Editing an antibody Fv against a Medicago truncatula PLATZ protein

The target, a putative PLATZ family transcription repressor from Medicago truncatula, possibly one domain of it: MMCVPWLVNLLAITSFFATCEAHPNKSRNERNKFCLDCNENPLCESCIESRHKDHLVIQIRRSSYNEVVKTTEIYKHVDLLGIQTYVINSSSVVYLNKRAHAQSKRFDLEKIGHSRDSFCKRCDIYLMDSTYFCSLACKVNLWSQSHFFLYNISMILGLDFVQKNFT

The starting Fv, numbered sequentially along each chain: VH: QVQLVQSGAEVKKPGASVKVSCKASGYTISDYELGWFRQAPGQGLEWIGDIYLNIRVRNYNEIFKGKATMTADTSTNTAYMELSSLRSEDTAVYYCSRILPYNIPDYWGQGTLVTVSS VL: DIQMTQRPDSLSASVGDRVTMSCKSSQSLLLKSYGENLLTWYQQKPGQPPKLLIYWDSIRASGVPDRFSGSGSGTDFTFTISSLQPEDIATYYCQNSYRPPITFGQGTKVEIK

Structure prediction before any mutation:
């Protein structure tokens, strides 16, 4: 079992926003919902209302060809410590995966000598704040490379004994 | 070591306001959710709300909307909870707690007794 | 909202006894993708804040003695002290960790005979 089974599956999904075949004639029938309880393929709003009403559900949103989730929807389910947040449409979000075509740290360092700049510890994408990861996937990937899977629950809960210095 | 230290006991009259402080040490309060709870004498625990500064979240129990206001000062690593329009049934011990994901309060302040009497 | 109901309201036992109490939730607390119940247990001694004992139904928090244990199935949960010690005199609370609002049982008070 990977260290957060629903999160690993969520981050591997490439089929968000497809039209739901079970509800082809409904408005708002794109599959942009993920049920943490069932850990299955993406669902539309009608699927949630019919079979998942009492389940833990989050919504995935598209931002410039990338997938984001609002921090208000996910913070109860995963420790966001060290992950760069962004403001999109007046909402605080995190990216699921690293952004395509984001700036690399190597060329940005030459023009910036200030302590506020940082770079993703996994993929080297430039970060605007003093954070460590550009996305949920980069935090998960560095953790799985640097930690034993025996601490999977600890990564979700942010317990002190499993968290590492990110400096 | 994580520690939460709250302000001292308060005695208030009905209609007044009270502001309880919760100073954290051993971690940065903006990095985690911090919740407020109360416990009336001889009763169980009741969730008031929580605040998570780094992700700009404030959640209030519906019962306490308009009654409680949660704020924080990151420069002093201190959270605050203010209760307005106090009534005798607001007499309780008020606790702050750090809350881990999946709603797990792990460290608690020592509590602040607020007594509302006419 | 998820209601939490504990039984009994109080109990008396001797040092060394096995002590058991129950907690019931009005909705399932099972996170199916993990196969884990999102239920938390606390110990509260008079004049003190609650102390975290068990989270996710059965996982002891750091530093909690192994005489404390929890088990359950969806809506029905059991907390056990395998050998009661004098310092275990307290009120014990279960808590819904599944979703807000965060709700607690009314508590089970444990006393020494």
């Amino acid at each position: 079992m990977m260290c957060v089974p629903w999160l690993v599956n969520l981050l591997a999904i490439t089929s968000f926003f497809a039209t739901c075949e079970a509800h082809p004639n409904k408005s708002r029938n794109e599959r942009n919902k993920f049920c943490l309880d069932c850990n299955e393929n993406p669902l539309c709003e009608s699927c949630i209302e019919s079979r998942h009403k009492d389940h833990l559900v989050i919504q995935i949103r598209r931002s410039s060809y990338n997938e984001v989730v609002k921090t208000t929807e996910i913070y109860k389910h995963v420790d966001l410590l060290g992950i760069q947040t962004y403001v999109i449409n007046s909402s605080s979000v995190v990216y699921l995966n690293k952004r395509a075509h984001a700036q690399s740290k190597r060329f940005d360092l030459e023009k910036i000598g200030h302590s506020r700049d940082s770079f993703c510890k996994r993929c080297d994408i430039y970060l605007m704040d003093s954070t460590y990861f550009c996305s949920l996937a980069c935090k998960v990937n560095l953790w799985s490379q640097s930690h034993f899977f025996l601490y999977n629950i600890s990564m979700i809960l942010g317990l002190d004994f499993v968290q590492k210095n990110f400096t | 070591q994580v520690q939460l230290v709250q302000s001292g006991a308060e005695v208030k009259k009905p209609g007044a306001s009270v502001k309880v402080s919760c100073k954290a040490s051993g971690y940065t309060i903006s990095d985690y959710e911090l919740g407020w709870f109360r416990q009336a004498p001889g009763q169980g625990l009741e969730w008031i709300g929580d605040i998570y500064l780094n992700i700009r979240v404030r959640n209030y129990n519906e019962i306490f909307k308009g009654k409680a206001t949660m704020t924080a000062d990151t420069s002093t690593n201190t959270a605050y909870m203010e209760l307005s329009s106090l009534r005798s049934e607001d007499t309780a011990v008020y606790y702050c707690s750090r809350i881990l994901p999946y709603n797990i309060p792990d460290y608690w302040g020592q509590g602040t007794l607020v007594t509302v009497s006419s | 909202d998820i209601q939490m109901t504990q039984r009994p309201d109080s109990l008396s036992a001797s040092v060394g006894d096995r002590v058991t109490m129950s907690c019931k939730s009005s909705q399932s607390l099972l996170l199916k993708s993990y196969g884990e119940n999102l239920l938390t247990w606390y110990q509260q001694k008079p004049g003190q804040p609650p102390k975290l004992l068990i989270y996710w139904d059965s996982i002891r928090a750091s530093g909690v003695p192994d005489r404390f244990s929890g088990s359950g199935s969806g809506t029905d949960f059991t907390f056990t002290i395998s050998s009661l010690q004098p310092e275990d005199i307290a009120t014990y609370y279960c808590q819904n960790s599944y979703r807000p609002p965060i709700t607690f049982g009314q508590g089970t008070k444990v006393e020494i005979k």

All structures and outcomes here are computed predictions, and none was confirmed by experiment.

1. Heavy-chain Y102L was predicted to bind far worse than the starting design. In CDR-H3, Tyr102 had hydrogen-bonded to target Trp6, paired its backbone with that of target Lys76, and rested against target His77 and Ile156. With leucine, the complex could not be modelled reliably, which suggested that a branched aliphatic side chain was a poor substitute for the ring.

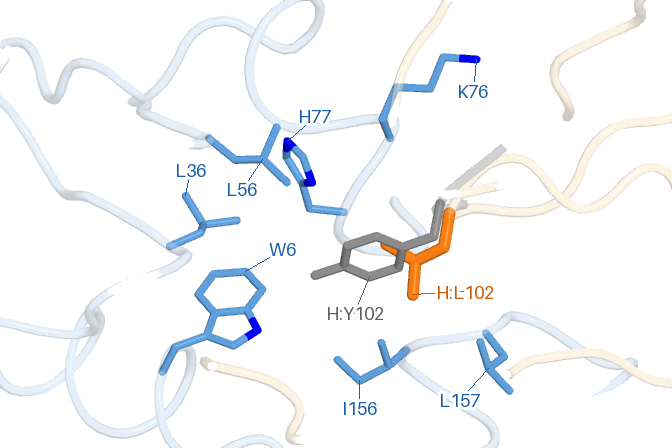
Heavy-chain Y102L near target Trp6, Lys76, His77 and Ile156, with the old side chain gray, the new one orange and target residues blue. Only one of the repeated predictions is pictured each time, with dashes for its possible hydrogen bonds; the text goes by what most predictions agree on, which may be fewer bonds.

2. With heavy-chain D50L, predicted binding was far worse. Asp50 in CDR-H2 had formed a salt bridge with target Lys76, and the leucine variant found no dependable binding position. Leucine probably left the lysine's charge less well compensated within the interface.

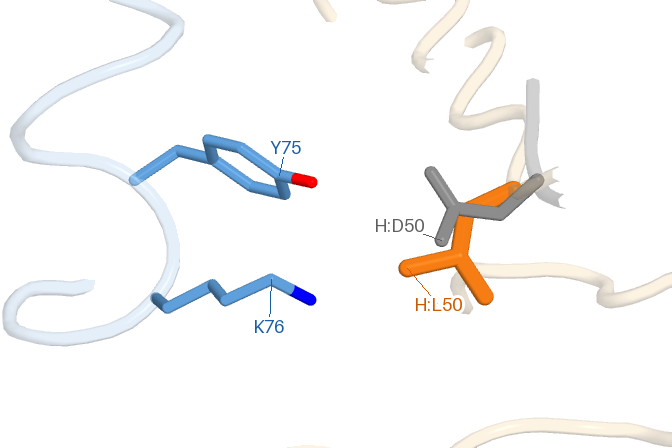
Heavy-chain D50L beside target Tyr75 and Lys76.

3. Light-chain G35N left predicted binding about the same. Neither glycine nor asparagine at this CDR-L1 position engaged the target consistently, so the added amide had no evident partner there. The starting design remained the current lead.

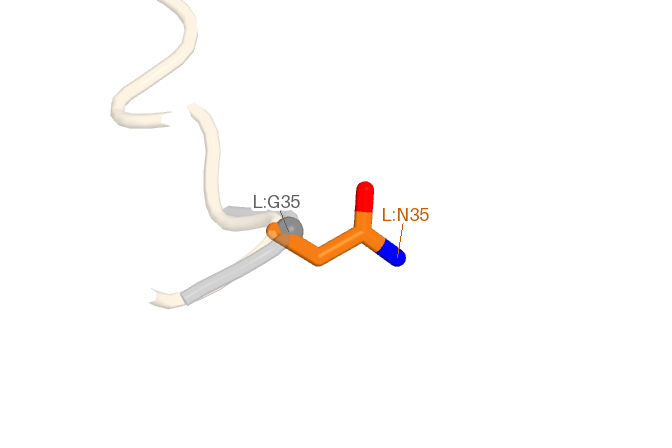
Light-chain G35N, with no target residue near enough to draw.

4. The heavy-chain I55H variant was predicted to bind far worse. Ile55 in CDR-H2 had nestled among target Thr71, Tyr75 and Leu80, with its backbone hydrogen-bonded to Thr71. Histidine gave no trustworthy model of the complex, perhaps because its flat, polar ring fitted this largely nonpolar site badly.

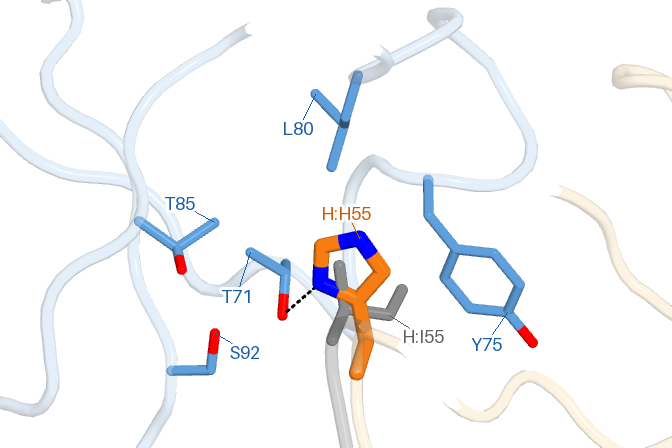
Heavy-chain I55H among target Thr71, Tyr75 and Leu80.

5. At the same position, heavy-chain I55V was predicted to bind better and became the current lead. Valine kept the backbone hydrogen bond and the same neighbours, while elsewhere light-chain Tyr34 lost its hydrogen bond to target Trp6. These contacts did not explain the gain, though together with the histidine result it suggested a preference for a compact, nonpolar side chain.

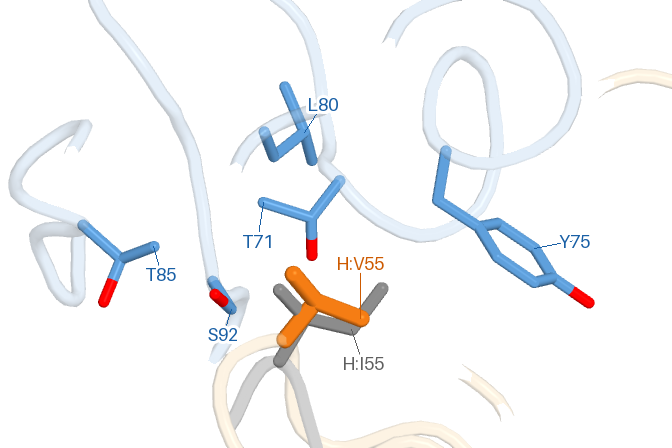
Heavy-chain I55V with target Thr71, Tyr75 and Leu80.

6. Heavy-chain D106G + light-chain S62A + light-chain R99T was predicted to bind worse than the current lead. Glycine in CDR-H3 removed a potentially repulsive approach to target Asp160, but alanine in CDR-L2 gave up contact with target Asn165. In CDR-L3, Arg99 had hydrogen-bonded to the backbone of target Asp54 and His55 and lain against target Leu56, which the shorter threonine only grazed. That loss of reach was a plausible cause, although no edit was tested alone.

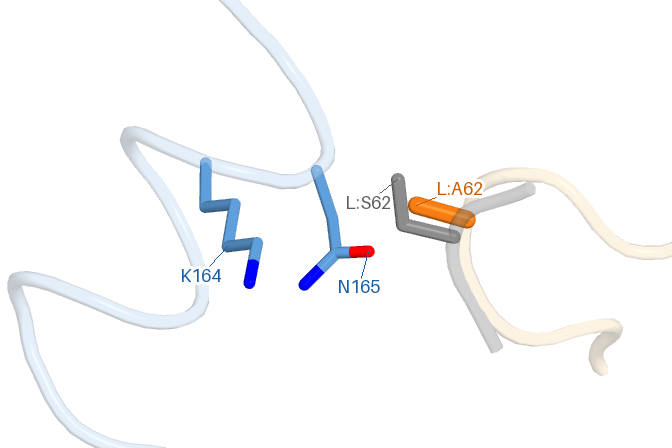
Light-chain S62A near target Lys164 and Asn165.

7. Heavy-chain I99E made predicted binding far worse, and the complex had no well-defined arrangement. Ile99 had made no consistent contact with the target, so no lost interaction accounted for this. A charge at the base of CDR-H3 may have unsettled the loop in this background.

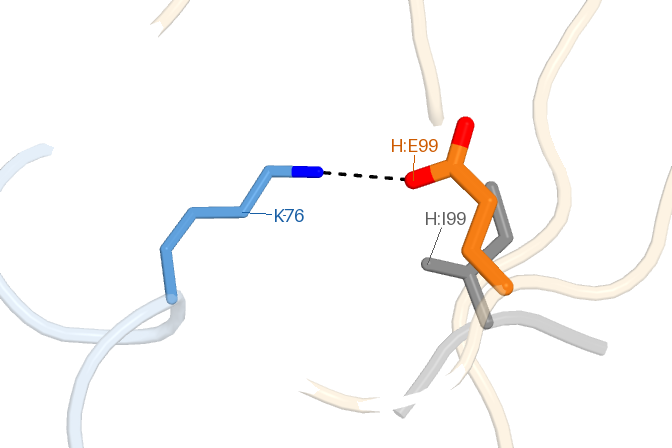
Heavy-chain I99E near target Lys76.

8. The variant with heavy-chain D31E was also predicted to bind far worse. Asp31 in CDR-H1 had sat against target Leu81, and glutamate yielded no reliable placement of the Fv. The edit preserved the charge and added just a methylene group, so crowding was conceivable, but the contacts did not explain so large an effect.

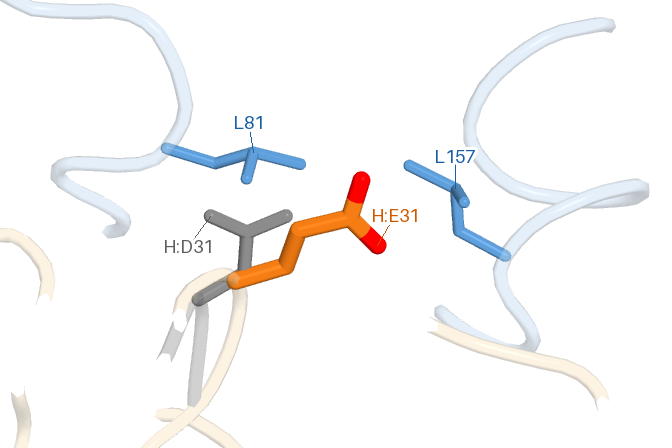
Heavy-chain D31E near target Leu81 and Leu157.

9. For light-chain P100D, the prediction was better binding, and it became the current lead. Pro100 in CDR-L3 had only brushed target Lys76, whereas aspartate formed a salt bridge with it. Heavy-chain Glu33 and Asp50 already served that lysine, and another carboxylate apparently suited it. Elsewhere, heavy-chain Val55 gained a backbone hydrogen bond to target Ser92, and light-chain Tyr55 lost contact with target Phe161.

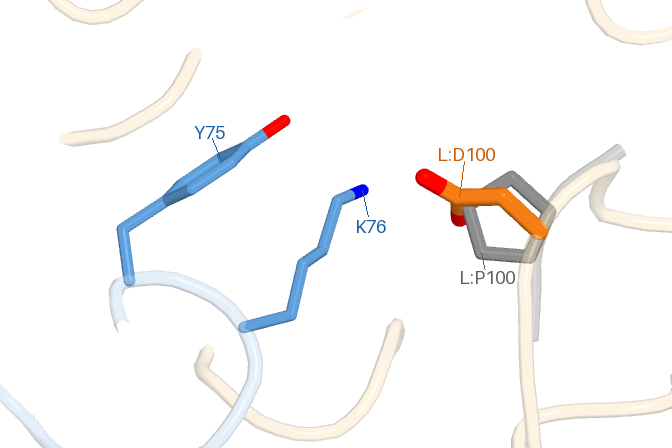
Light-chain P100D beside target Tyr75 and Lys76.

10. Heavy-chain N54Y + heavy-chain I99E + light-chain Y98R was predicted to bind worse. In CDR-H2, Asn54 had scarcely reached target Thr85, while tyrosine lay along target Leu80, Leu81 and Gly82 and hydrogen-bonded to the backbone of target Gly82 and Ile83. The next residues in that loop lost some contacts. In CDR-L3, arginine made a salt bridge with target Asp37, replacing Tyr98's hydrogen bond to it and its contact with target Leu56. Glu99 stayed clear of the target; its earlier result made it a suspect, though this time the complex could be modelled and the effects were inseparable.

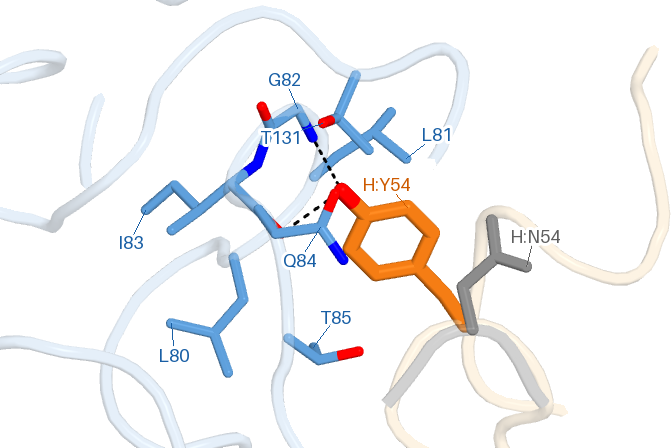
Heavy-chain N54Y along target Leu80, Leu81, Gly82 and Ile83.

11. Heavy-chain N54Y + light-chain Y34L + light-chain R99K was predicted to bind better, and all were carried into the current lead. Tyr54 again met target Leu81 and the backbone of target Gly82 and Ile83, while heavy-chain Val55 and Val57 lost touch with target Thr85 and Thr71, respectively. In CDR-L1, Tyr34 had covered target Val4, Pro5 and Trp6, with its hydrogen bond to Trp6 restored by this stage; leucine merely skimmed target Cys3. Lys99 retained arginine's contact with target Leu56 and the hydrogen bond to the target Asp54 backbone, but not that to His55. Tyr54's new interactions offered a plausible explanation, but no variant isolated them.

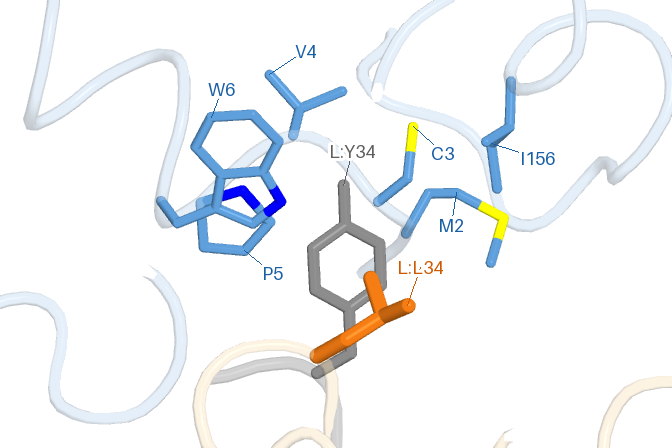
Light-chain Y34L near target Cys3, Val4, Pro5 and Trp6.

12. Predicted binding was worse with heavy-chain V57Y. Tyrosine touched target Thr72 and Tyr75 just as valine had, but nearby heavy-chain Val55 lost its backbone hydrogen bond to target Thr71 and its contact with target Leu80. Heavy-chain Arg56 also left target Ser92. The larger ring probably shifted CDR-H2, at a cost that Tyr54's added contact with target Leu80 did not repay.

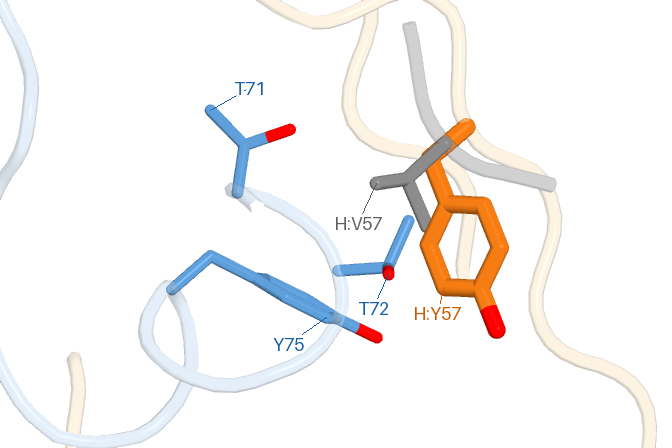
Heavy-chain V57Y against target Thr71, Thr72 and Tyr75.

13. Heavy-chain Y102F was predicted to bind about as well as the current lead, which was kept. Phenylalanine lost the hydrogen bonds to target Trp6 and the target His77 backbone, but preserved the backbone pairing with target Lys76, still leaned on His77 and reached target Leu157. Set beside the leucine variant, this implied that the ring mattered more than the hydroxyl.

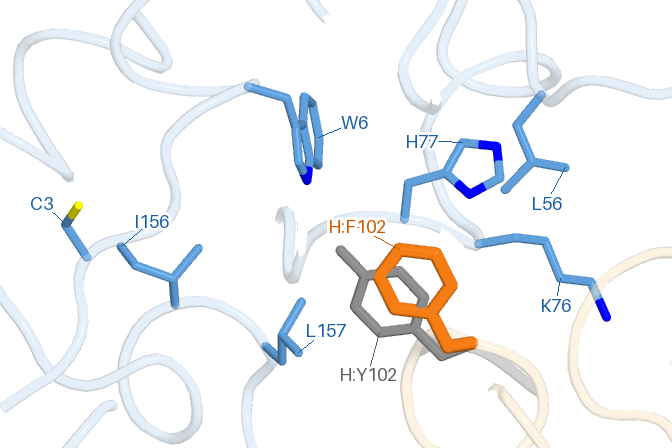
Heavy-chain Y102F among target Trp6, Lys76, His77 and Leu157.

14. Heavy-chain R98K + light-chain S33T + light-chain W56M made no appreciable difference to predicted binding and was not adopted. Lysine gave up Arg98's marginal contact with target Leu159, and methionine in CDR-L2 met target Ile153 as tryptophan had. In CDR-L1, threonine kept serine's hydrogen bond to the target Leu36 backbone but lost the backbone pairing with target Asp37, lying against target Leu36, Asp37 and Cys38 instead of Trp6 and Asn39. The edits may each have been tolerated or may have offset one another.

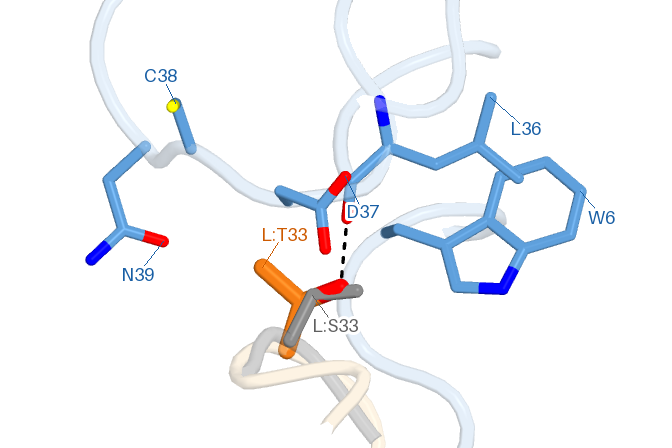
Light-chain S33T near target Trp6, Leu36, Asp37, Cys38 and Asn39.

The best design overall was variant 11, carrying heavy-chain N54Y + I55V and light-chain Y34L + R99K + P100D. It was predicted to bind far better than the start, with moderate confidence in the modelled interface.

Its sequence: VH: QVQLVQSGAEVKKPGASVKVSCKASGYTISDYELGWFRQAPGQGLEWIGDIYLYVRVRNYNEIFKGKATMTADTSTNTAYMELSSLRSEDTAVYYCSRILPYNIPDYWGQGTLVTVSS VL: DIQMTQRPDSLSASVGDRVTMSCKSSQSLLLKSLGENLLTWYQQKPGQPPKLLIYWDSIRASGVPDRFSGSGSGTDFTFTISSLQPEDIATYYCQNSYKDPITFGQGTKVEIK

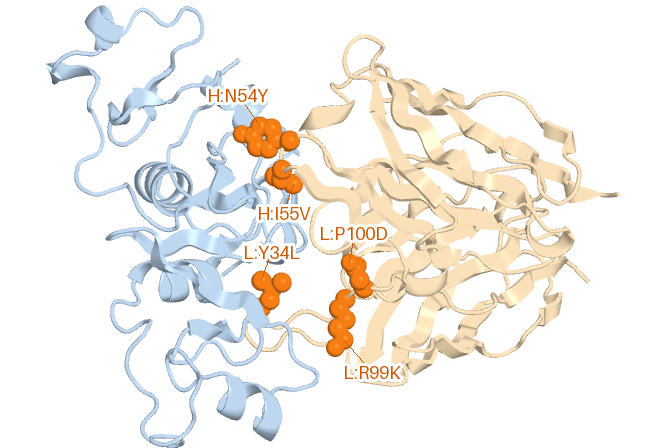
The final complex, with the target pale blue, the binder pale orange and side chains that differ from the start as orange spheres.

Against this target, the predictions favored acidic side chains around target Lys76, supplied by heavy-chain Glu33 and Asp50 and light-chain Asp100, and an aromatic ring at heavy-chain 102 beside target His77. Along target Thr71, Thr72, Tyr75 and Leu80, they favored compact valines at heavy-chain 55 and 57. With weaker support, because these edits came in groups, they favored tyrosine at heavy-chain 54 reaching the backbone of target Gly82 and Ile83, and a long, basic side chain at light-chain 99 reaching that of target Asp54. They disfavored leucine at heavy-chain 50 or 102, histidine at 55, tyrosine at 57, and glutamate at 31 or 99.